# Substitutions in a minibinder against a Bacteroidota DUF2147 protein

The target is a DUF2147 domain-containing protein from Bacteroidota.

Target sequence: MKNLFLSFALLLIASFTYAQEIKGKWLTDDGEAIVEIYQSGDKFNGKIVWLKDANDAQGKPLTDQENPDKSKRSKPLIGLLMLTDFKQNNGKWEGGKIYDPSEGKTYKCTMWLENGKLKVRGYVGMFYQTQTWTRK

Starting minibinder: QRFRAFPMAPELEALRERAIALTEEALAALGDDDDEEAAAERRVLRDLLEFNRGGGDGEITDPLARRVIERLRRR

Computed backbone of the complex, before any changes:
Amino acid sequence: MKNLFLSFALLLIASFTYAQEIKGKWLTDDGEAIVEIYQSGDKFNGKIVWLKDANDAQGKPLTDQENPDKSKRSKPLIGLLMLTDFKQNNGKWEGGKIYDPSEGKTYKCTMWLENGKLKVRGYVGMFYQTQTWTRK
Amino acid sequence: QRFRAFPMAPELEALRERAIALTEEALAALGDDDDEEAAAERRVLRDLLEFNRGGGDGEITDPLARRVIERLRRR
């Protein structure tokens, strides 16, 4: 009985630790994309791994056509680095950026977990909008 | 046809431009009064300008900055 109780307690601790982890696949709140978050050293980045509408009207993969760097405009949106340079600090992932390929623009961004959902807050000066992504 | 990673960004950019304009008007209205309260308010307004012109990040929680935000909501 004591060994079984300790095993359940360790499983609960591991489950809580995993729930505080942002690595993995996240569905955007409008259902249009899945972003995979991964860690490289002390930084967290994220790439588009799925799009609901992955192709244009001609059946070709959507590309990064609004990128200010003309040499990057033919790269597919799937595989595109969308989240960059987030560092974990006191239960938040801060100092990072979100790239919006529809505008070709990058914005300051902060992320955190609430009830197993990922909050993604993008900033334009003092103004912000928070999105809620769900784990996939 | 295009995926939007930050859908409200264009509307927020318009709000930022309005906040900059309002903050510049407020600074001009304060002038160069030398009392401590006016000096403190000018400091807050200059910090808001720098923040919205791209010098800052994150949320603004200062009470004076909230009054500026409230005035923008009326326009």

Every structure and binding outcome described here was predicted by computation, and none was measured.

## Round 1: F3M and R4Y

With F3M and R4Y in its N-terminal loop, the binder ranked far lower than the starting design. F3 had rested against the target's E32, A33, I48, L51, M82 and P101, a largely nonpolar patch. Methionine left it for target L77 and a backbone hydrogen bond to S102, while position 4 made only glancing contacts with either side chain. Vacating the patch was the likelier cost, though the substitutions were not separated.

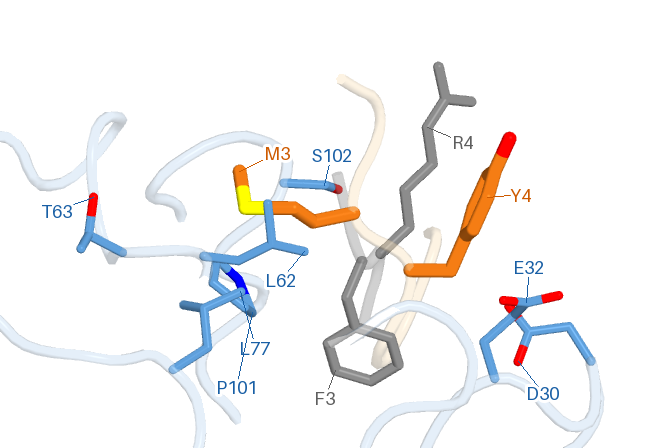
F3M and R4Y near target E32, L77, P101 and S102, with old side chains in gray, new ones in orange and target residues in blue. Only one of the repeated predictions is pictured each time, with dashes for its possible hydrogen bonds; the discussion ignores those that don't recur across predictions.

## Round 2: L48I and F51V

L48I and F51V, both in helix 2, raised the predicted affinity. Position 48 still only grazed target M126, and valine at 51 kept the phenylalanine's contacts with target G125 and M126, so a large ring seemed unnecessary there. Binder D57 lost its contact with target K108. These contacts did not explain the gain, but both substitutions were carried forward in the new parent.

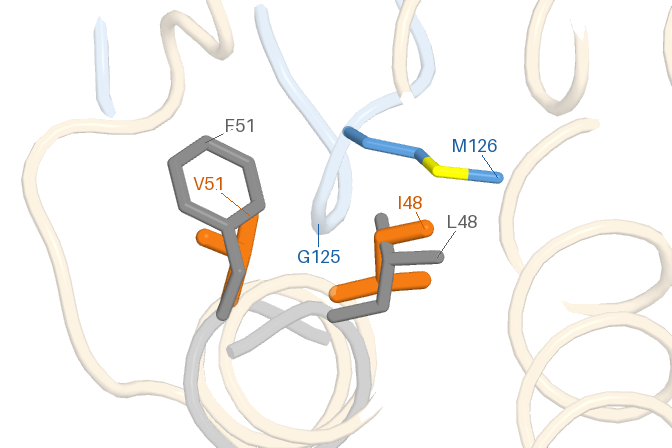
F51V and L48I beside target G125 and M126.

## Round 3: R2K and F6G

The N-terminal loop substitutions R2K and F6G made the modelled interface deteriorate sharply. F6 had lain against target D100, Y107, G122, Y123, V124 and Q129, with its backbone hydrogen-bonded to D100. Glycine hardly reached this surface, and K2 gave up the arginine's contact with target S102. Removing the ring probably sacrificed buried surface and left the loop more flexible.

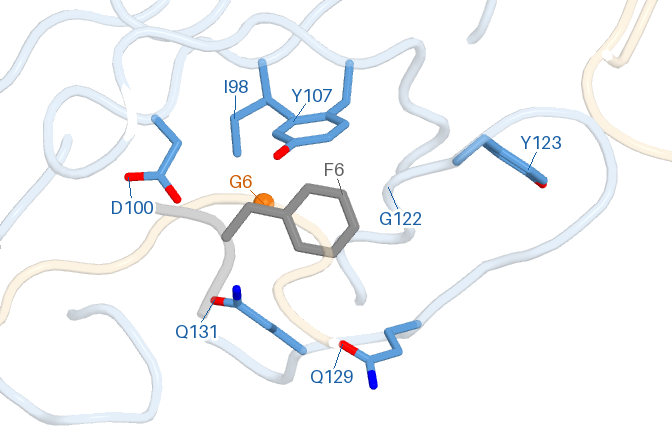
F6G with target D100, Y107, G122, Y123 and Q129.

## Round 4: F6Y and M8F

A design carrying F6Y and M8F ranked lower than the parent. Tyrosine hydrogen-bonded to the backbone of target G122 and Q129 but lost the phenylalanine's contacts with D100, Y107, Y123 and V124. Further along the loop, F8 still touched target Q129, without the backbone hydrogen bond M8 had made. The new polar interactions apparently did not repay these losses.

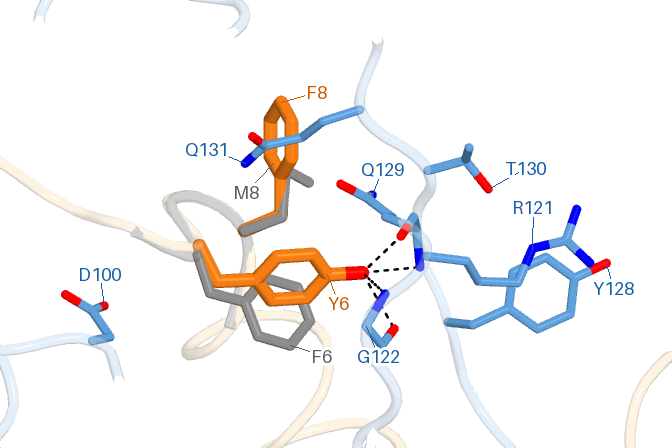
F6Y and M8F near target D100, G122 and Q129.

## Round 5: F6Y and L12W

When F6Y was paired with L12W in helix 1, predicted affinity fell steeply. Y6 moved toward target I98, V120 and Q131, hydrogen-bonding to the backbone of V120, G122 and Q129. W12 kept the leucine's contacts with target V124, F127 and Y128 and added a hydrogen bond to Q129. However, binder A9 left target Y107, and binder E13 lost its salt bridge to K105. The two larger side chains may have displaced their neighbours.

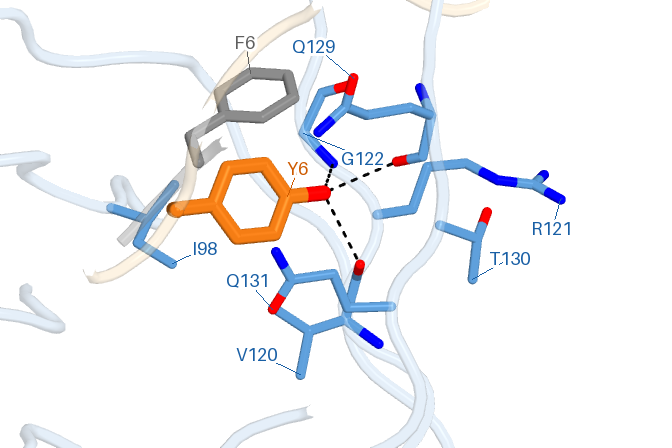
F6Y among target I98, V120, G122, Q129 and Q131.

## Round 6: Q1I and F6Q

Q1I together with F6Q ranked far below the parent. The terminal residue traded a fleeting contact with target L62 for one with D53. Q6 touched target I98 and Q131 but retained none of the ring's contacts, and binder M8 lost its backbone hydrogen bond to Q129. A flexible amide was probably a poor replacement for a flat hydrophobic ring against these strands.

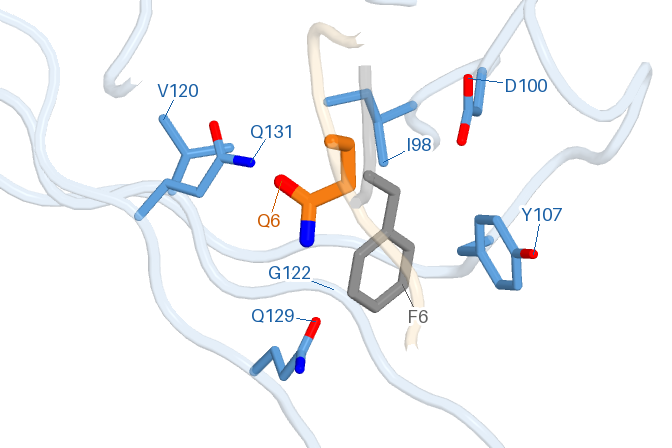
F6Q with target I98, D100, Y107 and Q131.

## Round 7: A5N and E59W

The modelled interface deteriorated with A5N and E59W. A5 had fitted against target M82, I98 and D100, with backbone hydrogen bonds to D100 and Q131, whereas asparagine kept only M82. In the loop after helix 2, W59 replaced the glutamate's hydrogen bond to target Y123 with nonpolar contacts to Y123 and M126. Asparagine may have been too large or polar for its site, but either change could have been responsible.

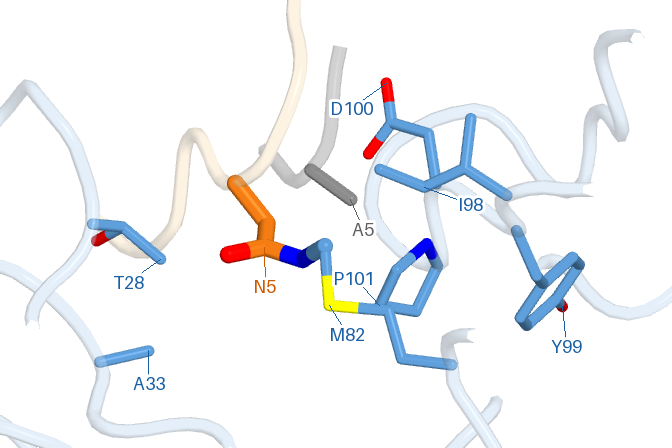
A5N beside target M82, I98 and D100.

## Round 8: N52L and T61N

Introducing N52L and T61N lowered the predicted affinity. N52, in helix 2, had hydrogen-bonded to the backbone of target M126. Leucine touched M126 and F127 but could not make that bond, and binder V51 came away from target G125. Because loop position 61 had no lasting contact in either form, the missing hydrogen bond was the more plausible cause.

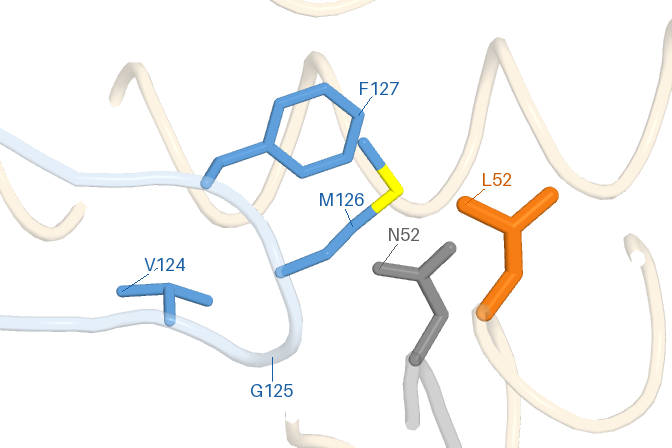
N52L next to target G125, M126 and F127.

## Round 9: D57N and R73S

D57N and R73S left the ranking essentially unchanged, and the parent was retained. Loop residue 57 only skimmed target K108 as aspartate, and K108 and Y123 as asparagine. In helix 3, serine lost the arginine's marginal contact with target F127. Neither charge appeared to contribute much.

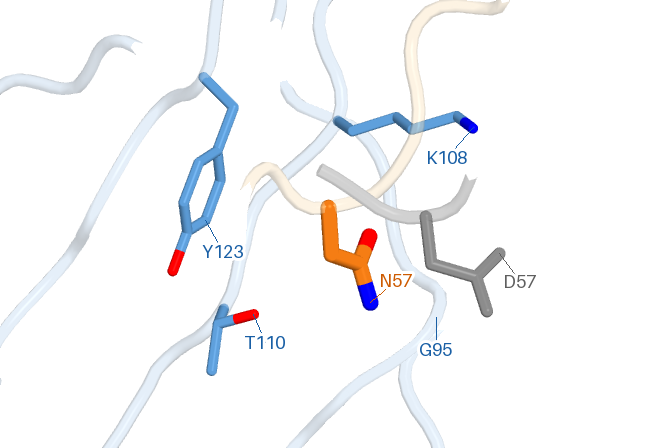
D57N near target K108 and Y123.

## Round 10: F3L and R16A

Predicted affinity dropped a long way with F3L and R16A. L3 held on to target E32, L51 and P101 and reached L77, but lost A33, I48 and M82. In helix 1, A16 kept target F127 but not the arginine's contact with V124. Both shorter side chains covered less nonpolar surface, and the result echoed round 1 in suggesting that an aliphatic residue at position 3 fills its site poorly.

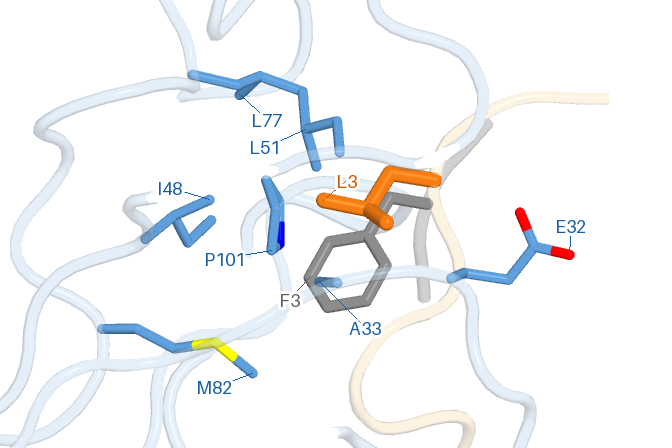
F3L with target E32, A33, I48, L51, L77, M82 and P101.

## Round 11: F3W and I60L

The combination of F3W and I60L ranked about level with the parent and was not kept. Unlike methionine or leucine, tryptophan preserved the contacts with target A33, I48 and M82, along with E32 and L51, while exchanging P101 for T28. Loop residue 60 stayed against target M126. The site around position 3 thus seemed to accept either large aromatic ring.

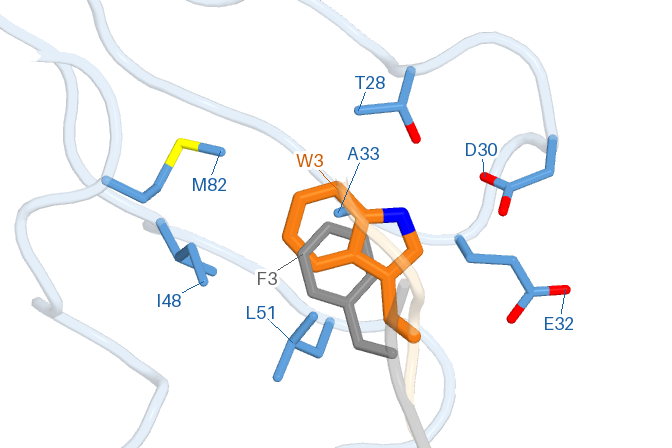
F3W against target T28, E32, A33, I48, L51 and M82.

## Round 12: R2L and I60L

R2L, again with I60L, produced no appreciable change in predicted affinity, so the parent stayed. L2 left target S102 and only brushed D53, while L60 again met target M126. Binder E13 lost its salt bridge to target K105 without evident penalty, suggesting that both this bridge and the arginine at position 2 were dispensable.

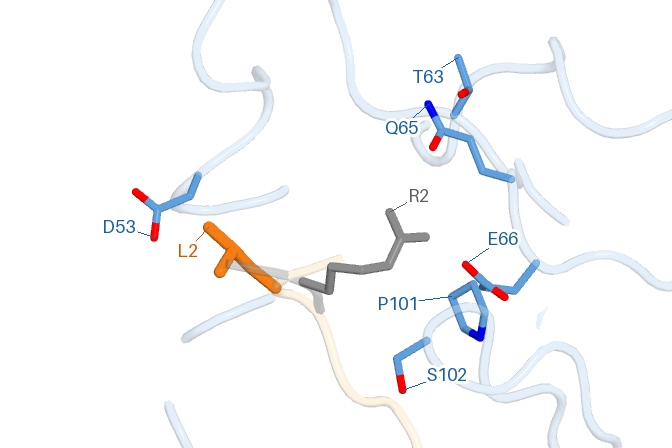
R2L in the vicinity of target D53 and S102.

## Round 13: L12V and I48L

With L12V and the reversion I48L, the modelled interface deteriorated markedly. Valine kept target V124 and F127 but exchanged Y128 for Q129, and binder F6 lost its contact and backbone hydrogen bond with target D100. Position 48 remained at the fringe of target M126. Leucine may fit position 12 better than a shorter or bulkier residue, although undoing part of round 2 could also have contributed.

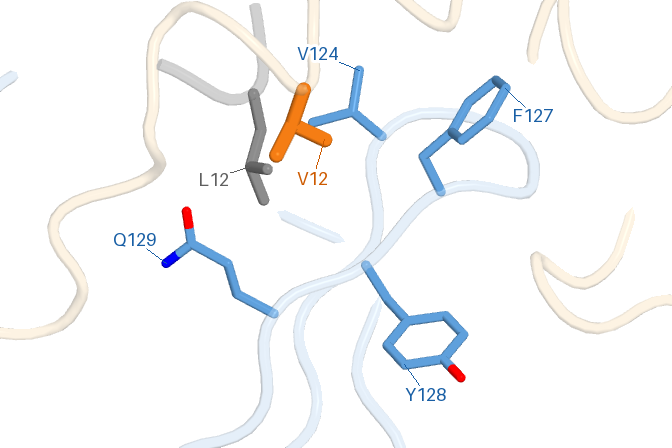
L12V with target V124, F127, Y128 and Q129.

## Round 14: L15V and G58D

Predicted affinity held roughly steady after L15V and G58D, and neither was carried forward. V15, in helix 1, still reached target F127. Loop residue 58 lost its faint contacts with target Y123, G125 and M126, and binder G56 and I60 let go of K108 and M126, respectively. A new hydrogen bond from binder R73 to the M126 backbone may have offset those losses.

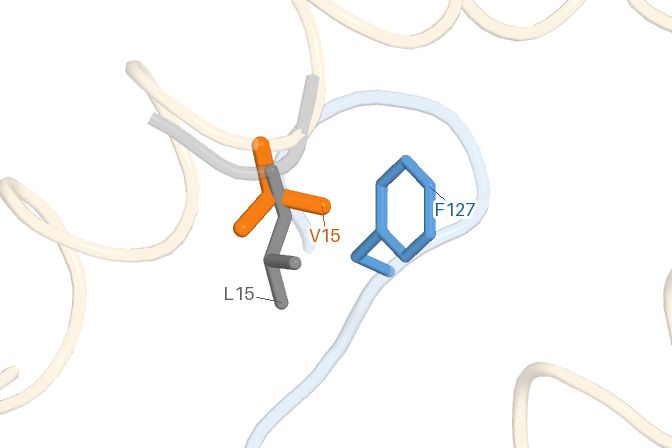
L15V beside target F127.

## Round 15: F6H and I69N

The variant with F6H and I69N ranked much lower than the parent. Like tyrosine in round 5, H6 shifted toward target I98 and V120 and hydrogen-bonded to the backbone of V120, G122 and Q129. In helix 3, N69 replaced the isoleucine's nonpolar contact with target M126 by hydrogen bonds to the M126 and Y128 backbones, also touching F127. The cost of stripping water from these polar groups may have outweighed their new bonds.

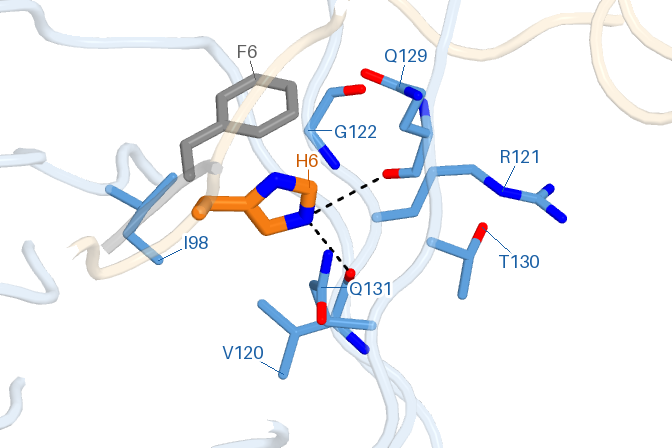
F6H among target I98, V120, G122, Q129 and Q131.

## Round 16: F6Q and N52L

Combining F6Q with N52L caused a large fall in predicted affinity. The binder could not be placed reliably on the target, so no new contacts could be assigned. The pair removed both the ring at position 6 and the side chain that hydrogen-bonded to target M126, plausibly weakening separate anchors at once.

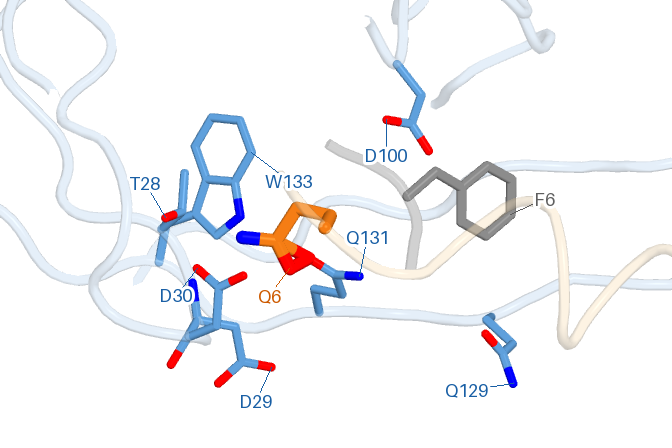
F6Q in an uncertain placement, with target D100, Q129, Q131 and W133.

## Round 17: R2D and R73M

The modelled interface improved with R2D and R73M, and this design became the parent. D2 gave up target S102 and found no stable partner, whereas M73 settled against target F127, which arginine had only grazed. Since serine at 73 had made little difference, added hydrophobic contact was a reasonable explanation, though R2D may have helped.

The N-terminal loop also shifted: F3 exchanged target M82 for L77, F6 gained I98 and V120, and A5 lost I98 and its hydrogen bond to Q131. Similar movements had accompanied lower-ranked designs, so they did not by themselves account for either outcome.

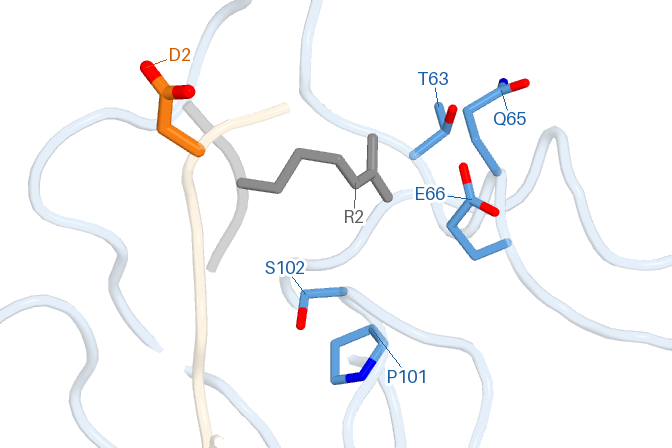
R2D near target E66, P101 and S102.

## Round 18: D47S and I69K

D47S and I69K gave a design that ranked below the new parent. Position 47, in helix 2, stayed clear of the target. K69 kept the contact with target M126, hydrogen-bonded to its backbone and reached F127, as did binder L72. The extra contacts did not explain the decline, but as with asparagine, a polar group may have been unwelcome between these hydrophobic side chains.

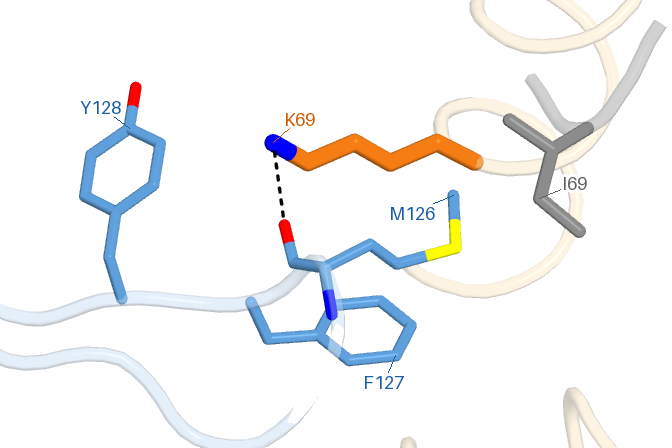
I69K with target M126, F127 and Y128.

## What the target favors

The best design came from round 17 and carried R2D, L48I, F51V and R73M. It ranked higher than the start, and its interface was predicted with confidence.

Final sequence: QDFRAFPMAPELEALRERAIALTEEALAALGDDDDEEAAAERRVLRDILEVNRGGGDGEITDPLARRVIERLMRR

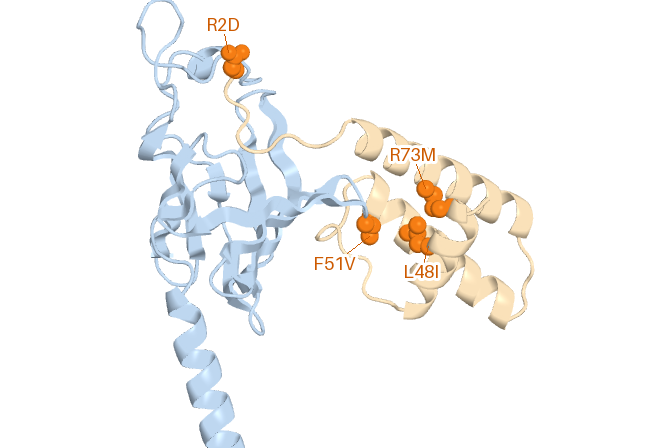
The whole final complex, with the target in pale blue, the binder in pale orange and side chains that differ from the start as orange spheres.

Because substitutions came in pairs, preferences at single positions remain inferences. The predictions favored two aromatic anchors in the binder's N-terminal loop. Position 3 suited phenylalanine or tryptophan against target A33, I48 and L51. Position 6 suited phenylalanine, which ended up against target I98, V120, G122 and Q131, and every design that replaced it ranked lower. Between them, a small alanine was preferred at position 5.

The other main site was the target's stretch from V124 to Y128. Here the predictions favored leucine at binder position 12, the long R16 side chain, and nonpolar residues at 15, 51, 60, 69 and 73 around target M126 and F127. N52 supplied a hydrogen bond to the M126 backbone that appeared worth keeping, while positions 2, 57 and 58 seemed tolerant.

The changes to avoid, on these predictions, were aliphatic residues at 3, glycine or polar residues at 6, valine or tryptophan at 12, leucine at 52 and polar residues at 69. Extra hydrogen bonds repeatedly failed to make up for disturbing a well-fitted hydrophobic side chain.